Nanobody variants against molybdopterin synthase catalytic subunit

A protein surface that mixes aromatic rings, charged side chains and exposed backbone poses an awkward problem: a binder must cover the greasy parts without leaving buried polar groups unpartnered. Here that surface spanned helices, strands and loops of an alphaproteobacterial molybdopterin synthase catalytic subunit, and the binder was a nanobody. All structures and binding outcomes were computed, not measured.

Target sequence: MDEMAHIRVQKAPFDVAQELAALQKKGADIGALVSFTGLVREFDNDRRITKLTLEHYPAMTERQLHAIAAEAETRFSLVHCQVIHRFGPLHPGDPIVLVITAARHRKAAFEGAEFLMDWLKTKAPFWKKEESSNGSQWVAAQESDDLAAQKWTAPTVKPNGH

Starting nanobody: QVQLQESGGGLVQPGGSLRLSCAASGFTFSSYSMSWVRQAPGEGREWVSGIFINFGIKFYADSVKGRFTIARDNVKNTLYLLMDSLKSDDTAVYYCARFSVNGGKTPEESIHWGQGTQVTVSS

Structure prediction before any mutation:
């Protein structure tokens, strides 16, 4: 099966090594693989986190993840990519998200992974509720994440516009 | 304060075309991702198309790819859905939605919906 991107949104954990091995087998033209695994942190600033709950709208999430993955593949000429994002209740140390990019060369693989993660941190339709000893709250995006995402904004002026 | 008003729906024959508009007010339109969502009678909501403000990316449901085009006009604060080659399966109420994950709110509080416009595709 010739899939350019593989998107899964699930409660169940994922196996990073298994996913890397599967993606490595998809093409002879892969010269670099980059993976990023996001984990639930035990401490967030001054708070000790006891539980993180992720909510989303399934149909919207899957469509948006497919669209952003397809854009990453085109923009960075990736051979393949894999995005697995969990939802539901998670605890400190649990994996949340896996992004794997495969490309001919390392620059494309790194940039593709960074592009996908910047979108996931700022615009993906996952709402995060943190619980701690001090109570619970819904988490807003951080300013540093918003700044990182700005470099991927589409150009406002087309090149060579005659 | 946030207002989204859809228009342009109606009755059309199969194969026909419609252009939906969503006039937005009460917020900085250019700063938000926007979507079209439809709901057929007795069905759940289906995200039809959207546009991401920060990344310049459009998405489409598989059922409408190649037939529908989303567009936005930041001068007029208007979101459009251009619908071509309409089928009976496209019959639904179409909603404009302003989408945000920022601000520490629940999912229900983070999406603002318009009133909807009816599209009926029938011979």
């Amino acid at each position: 099966m010739d899939e350019m991107a593989h998107i899964r949104v699930q409660k169940a954990p994922f196996d990073v090594a298994q996913e890397l091995a599967a993606l490595q087998k998809k093409g002879a033209d892969i010269g670099a693989l980059v993976s990023f695994t996001g984990l639930v942190r035990e401490f967030d600033n001054d708070r000790r986190i006891t539980k993180l709950t992720l909510e989303h709208y399934p149909a919207m999430t899957e469509r948006q993840l497919h669209a952003i993955a397809a854009e990453a593949e085109t923009r960075f000429s990736l051979v393949h990519c894999q995005v697995i994002h969990r939802f539901g209740p998670l605890h400190p140390g649990d994996p949340i998200v896996l992004v794997i990019t495969a490309a001919r060369h390392r620059k494309a693989a790194f940039e593709g992974a960074e592009f996908l993660m910047d979108w996931l941190k700022t615009k993906a339709p996952f709402w995060k509720k943190e619980e701690s000893s001090n109570g619970s709250q819904w988490v807003a995006a951080q300013e540093s994440d918003d700044l990182a995402a700005q470099k991927w904004t589409a150009p406002t002026v087309k090149p060579n516009g005659h | 304060q946030v207002q989204l008003q859809e228009s342009g729906g109606g009755l059309v024959q199969p194969g026909g075309s419609l252009r939906l508009s969503c006039a937005a007010s009460g917020f900085t339109f250019s700063s938000y991702s926007m979507s079209w969502v439809r709901q057929a009678p007795g069905e759940g909501r289906e995200w039809v198309s959207g546009i991401f403000i920060n990344f310049g990316i459009k998405f489409y449901a598989d059922s409408v790819k190649g037939r529908f085009t989303i567009a936005r006009d930041n001068v007029k604060n208007t979101l459009y859905l251009l619908m071509d080659s309409l089928k009976s399966d496209d019959t639904a109420v179409y909603y404009c939605a302003r989408f945000s994950v920022n601000g520490g709110k629940t999912p229900e509080e983070s999406i603002h919906w318009g009133q909807g416009t009816q599209v009926t595709v029938s011979s």

Numbering is sequential along each chain, not by an antibody scheme. Each variant was compared with its parent sequence, the best design up to that point.

1. F52->N changed CDR2 of the starting nanobody, which had no reliable pose from which to read contacts. The variant was expected to bind far more strongly and became the parent sequence. N52 hydrogen-bonded to target W119, suggesting that a small polar group suited this spot better than a phenyl ring.

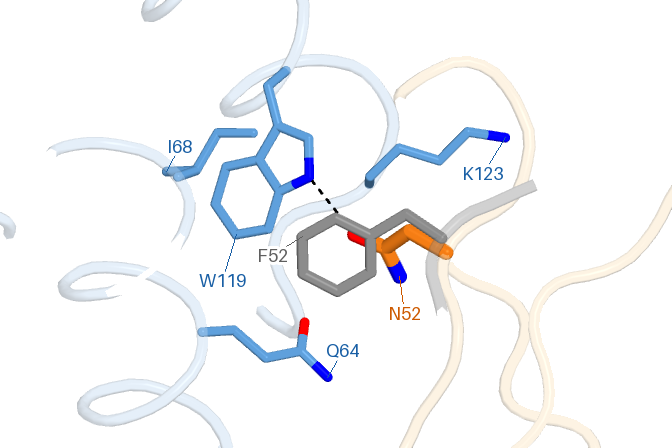
F52->N near target Q64, I68, W119 and K123, with the old side chain gray, the new one orange and target residues blue. Dashes in these pictures mark polar contacts in a single prediction; the text goes by what most predictions agree on, which may be fewer bonds.

2. P107->F replaced a CDR3 proline that rested against target E55, W127 and W138. The mutation seemed to hurt predicted binding badly. No dependable pose remained, perhaps because the loop needed proline's compactness or rigidity.

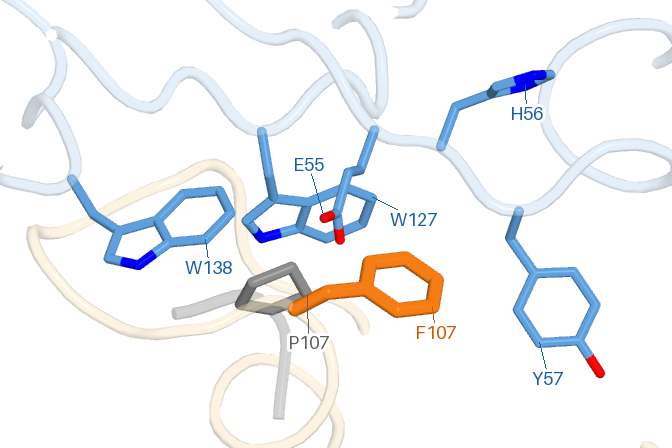
P107->F beside target E55, Y57, W127 and W138.

3. F59->H and I111->Y altered a CDR2 ring lying on target Q64 and A67 and a CDR3 residue grazing target W127. By the prediction, this was probably a much worse binder. It could not be placed reliably, and neither mutation could be blamed alone.

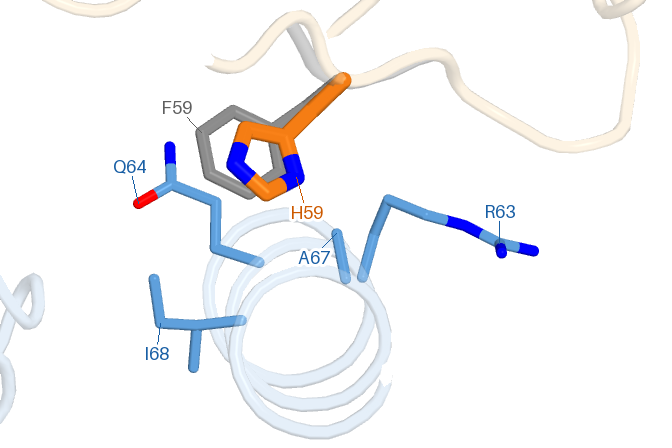
F59->H, with the variant laid onto the earlier design's pose, near target R63, Q64, A67 and I68.

4. G104->M and T106->I came together in CDR3, where G104 made a backbone hydrogen bond with target V139 and T106 leaned on target W138. Predicted binding was far weaker than for the parent sequence. The pose became uncertain; losing glycine's backbone freedom may have contributed, though this was not isolated.

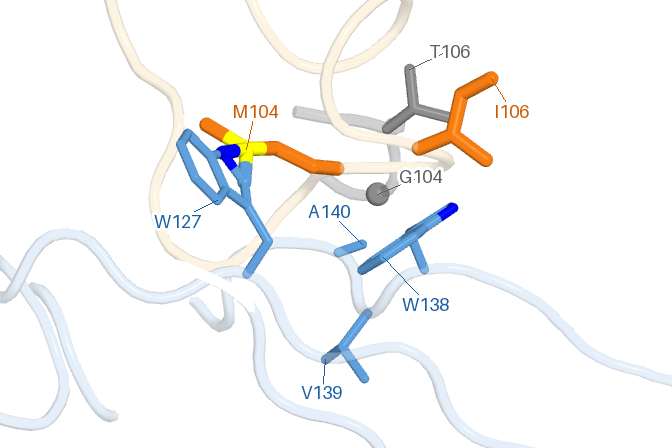
G104->M and T106->I near target W127, W138, V139 and A140.

5. N102->W replaced a CDR3 asparagine that hydrogen-bonded to the backbone of target K121, touched target A140 and A141, and paired backbones with the latter. The change appeared very damaging to computed binding. No convincing complex emerged, plausibly because an indole could not fit where the small amide had bonded.

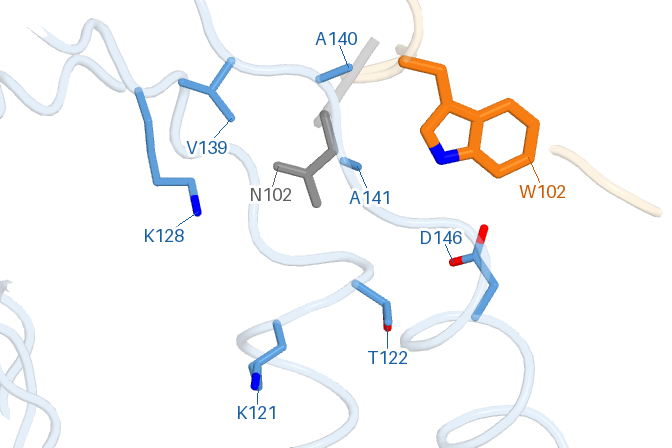
N102->W among target K121, A140, A141 and D146.

6. F55->Y and G104->K changed the CDR2 ring nestled among target F115, D118, W119, K123, A149 and W152, and the glycine bonded to target V139. The model made this a much poorer binder. Its placement was unresolved, and either a crowded hydroxyl or the loss of glycine could have been responsible.

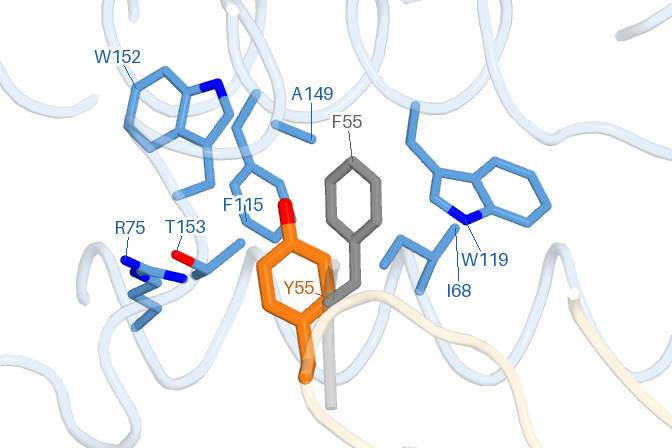
F55->Y among target F115, W119, A149 and W152.

7. T106->L changed only the threonine against target W138. The variant was expected to bind far more weakly than the parent sequence. Without a trustworthy pose, there were no contacts to explain why.

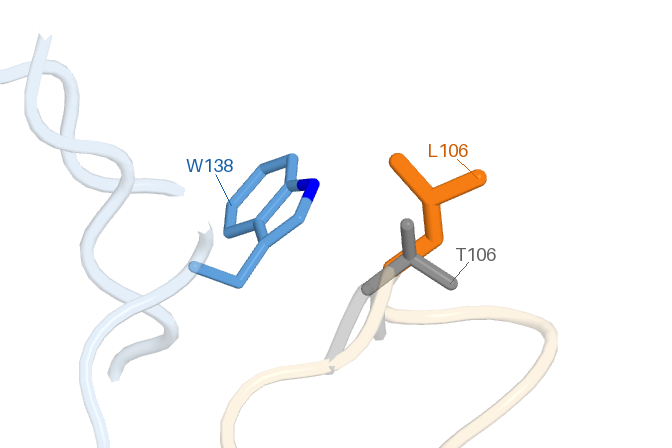
T106->L beside target W138.

8. T106->W put an indole at the same position beside target W138. It seemed to hurt predicted binding. W106 reached target E55, H56, Y57, W127 and W138, while binder W47 and K105 picked up target Y57 and W138, respectively. However, CDR2 lost its hydrogen bonds from N52 to target W119 and from N54 to target T153, along with F55's contact with target K123. The extra packing apparently came at CDR2's expense.

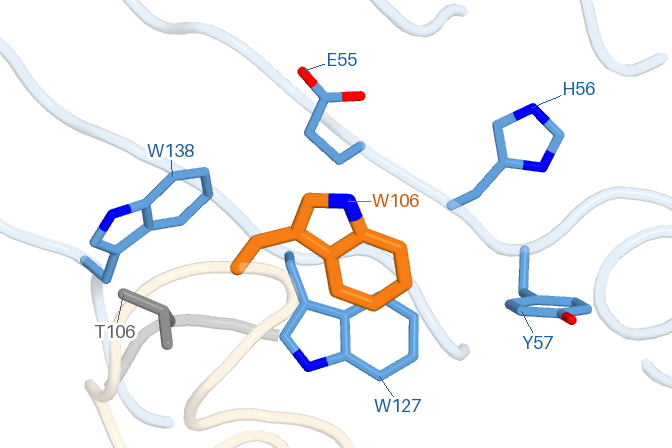
T106->W near target E55, H56, Y57, W127 and W138.

9. I53->S shortened a CDR2 residue that only brushed target K123. This was probably a better binder by the calculation, and it became the parent sequence. S53 hydrogen-bonded to that lysine, and binder I57 gained contact with target A67, although binder N54 lost its packing against target K123 and its backbone bond to target T153. A hydroxyl presumably served the lysine better than a hydrocarbon had.

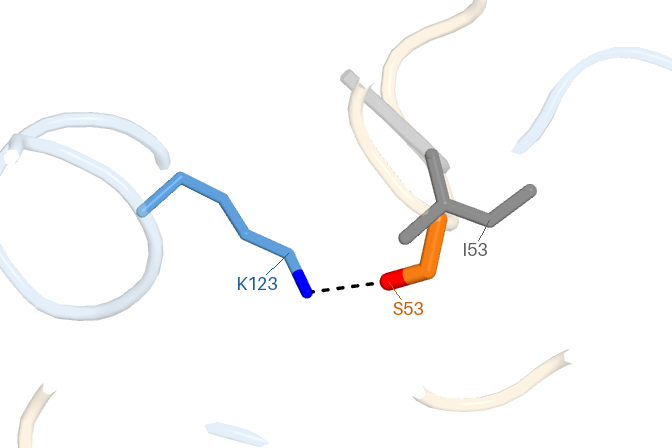
I53->S beside target K123.

10. N102->L and T106->M removed the amide bonded to the backbone of target K121 and the threonine touching target W138. Much weaker binding was predicted. No pose was secure. Leucine could not supply the amide's hydrogen bond, but enlarging position 106 had also been costly by itself.

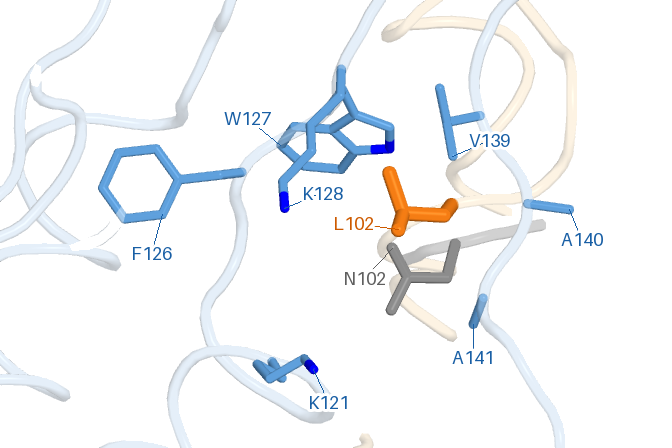
N102->L near target K121, V139, A140 and A141.

11. N52->W and G104->V replaced the asparagine that bonded to target W119 and touched target K123, and the glycine paired with target V139. Together they seemed to hurt modelled binding severely. W52 lay against target Q64, I68 and W119, while V104 merely skimmed target W127, V139 and A140. Both original hydrogen bonds vanished, as did those from binder S100 and N102 to target W127 and K121. New contacts, including a bond from N102 to target D146, apparently could not compensate.

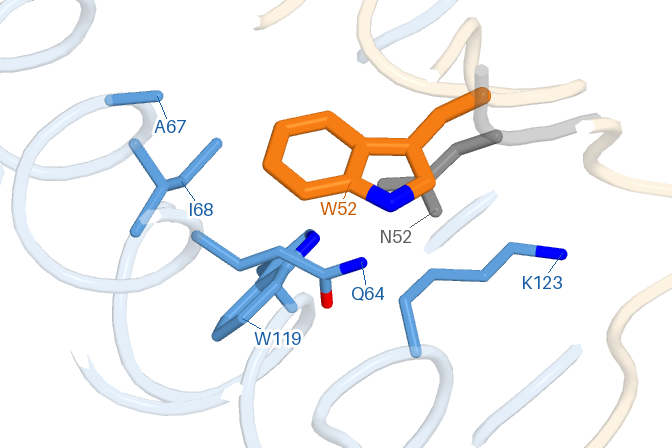
N52->W near target Q64, I68, W119 and K123.

12. I57->S and G103->F changed a CDR2 residue covering target A67, I68 and E71 and a CDR3 glycine lightly touching target V139 and A140. The prediction pointed to a far worse binder. The complex was poorly defined, which could have reflected lost helix packing, a crowded CDR3, or both.

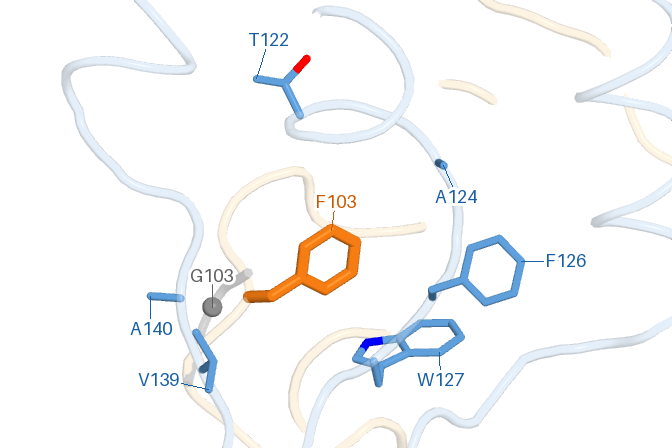
G103->F near target F126, W127, V139 and A140.

13. V101->I enlarged a CDR3 valine seated on target K123, P125 and W127. The variant was expected to bind more weakly than the parent sequence. I101 kept those partners and added target T122, and binder N54 gained a hydrogen bond to target K123, but binder I57 left target A67. The added bulk may have shifted the nanobody.

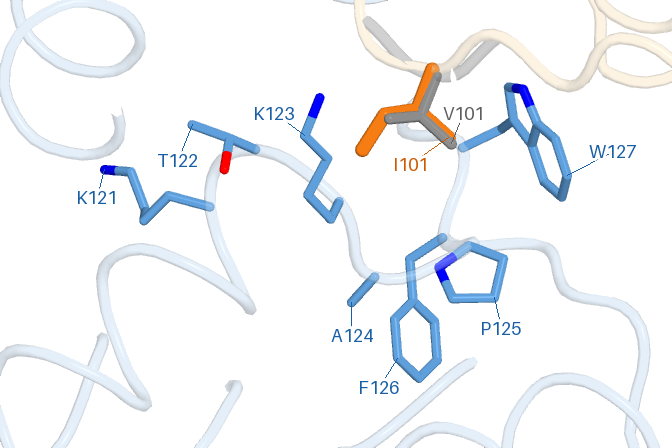
V101->I against target T122, K123, P125 and W127.

14. V101->L placed a differently branched side chain at the valine's seat on target K123, P125 and W127. It appeared to weaken computed binding. Those contacts survived, but binder W47 and I57 lost target Q64 and A67, respectively. Both larger residues thus loosened packing on the target helix, suggesting that valine already filled the available room.

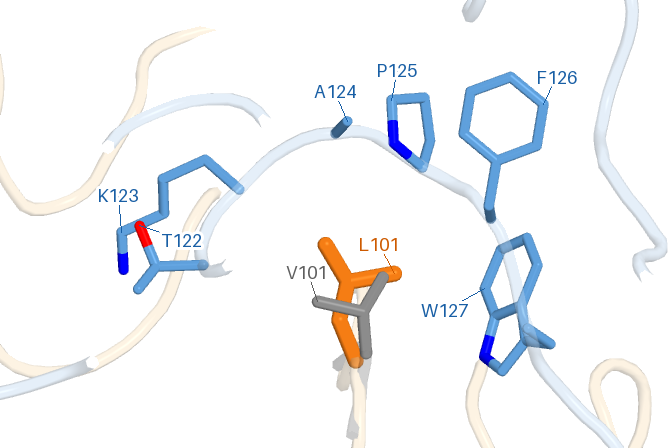
V101->L against target K123, P125 and W127.

15. F99->I and T106->G trimmed two CDR3 residues, the first touching target Y57, M60 and W127, the second target W138. The model indicated a better binder, and both mutations entered the parent sequence. I99 retained target M60 and W127, G106 only grazed target W127 and W138, and framework D62 of the binder gained contact with target R63. Less bulk may have eased seating, though neither mutation was tested alone.

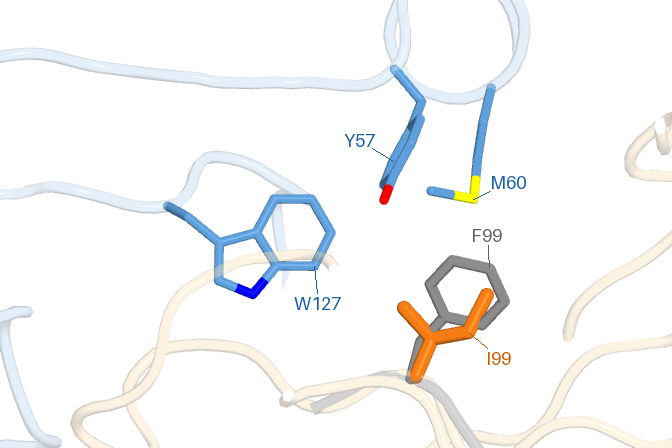
F99->I near target Y57, M60 and W127.

16. I111->A cut back a CDR3 side chain that now rested on target Y57. This seemed to hurt predicted binding greatly. A111 made no lasting target contact, and binder I99 lost target M60, so the isoleucine probably supported neighbouring packing as well as its own.

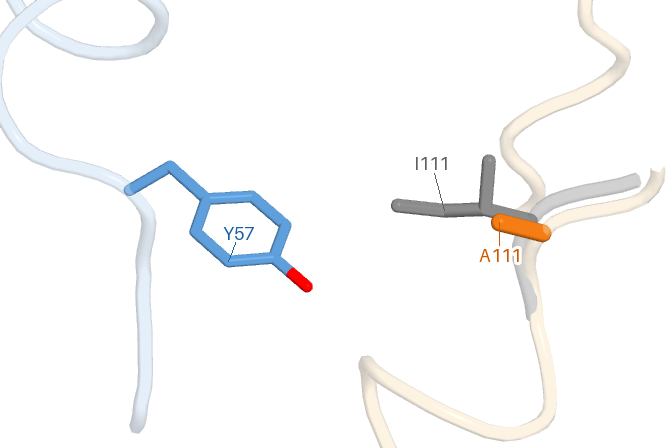
I111->A beside target Y57.

17. S53->D put a carboxylate in place of the hydroxyl bonded to target K123. By the prediction, this was probably a worse binder. D53 formed no salt bridge with the lysine and scarcely reached target T153. Binder N54 regained its earlier contacts with target K123 and T153, but binder N52, N54 and F55 lost hydrogen bonds to target W119, A149 and W152, respectively. Local geometry seemingly mattered more than complementary charge.

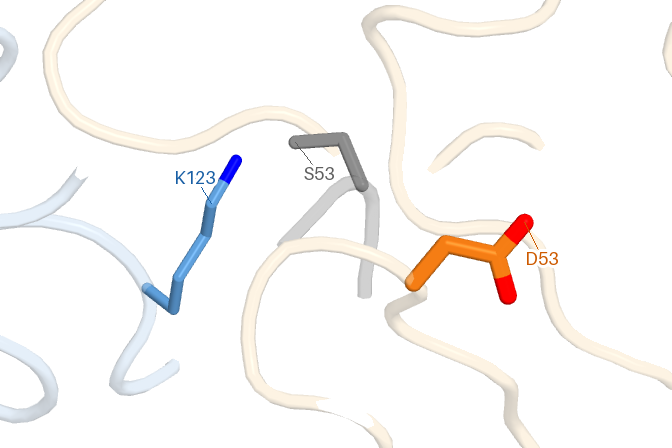
S53->D beside target K123.

The best design was variant 15, which carried F52->N, I53->S, F99->I and T106->G and was predicted to bind far better than the start.

Final nanobody: QVQLQESGGGLVQPGGSLRLSCAASGFTFSSYSMSWVRQAPGEGREWVSGINSNFGIKFYADSVKGRFTIARDNVKNTLYLLMDSLKSDDTAVYYCARISVNGGKGPEESIHWGQGTQVTVSS

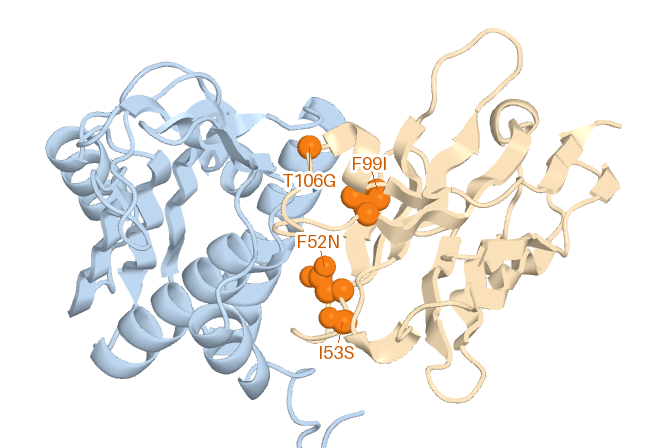
The final complex, with the target pale blue, the binder pale orange and side chains differing from the start as orange spheres.

In CDR2, the predictions favored small, neutral hydrogen-bonding residues: N52 for target W119 and S53 for target K123. Hydrophobic side chains lay alongside, with F55 among target F115, W119 and W152, and I57 and F59 on the target helix spanning Q64 to E71, although these were only mutated in pairs with other positions. From the framework, W47 covered target M60 and D62 formed a salt bridge with target R63.

In CDR3, the predictions favored compact nonpolar residues, V101 and P107, around target W127, a full isoleucine at 111 against target Y57, and the N102 amide facing target backbone. G104 paired with target V139, and I99 and G106 were favored as a combination. The changes to avoid, on these predictions, were aromatics at 52, aspartate at 53, shortening 111, and added bulk at 101, 102, 106 or 107, even where the larger side chain touched more of the target.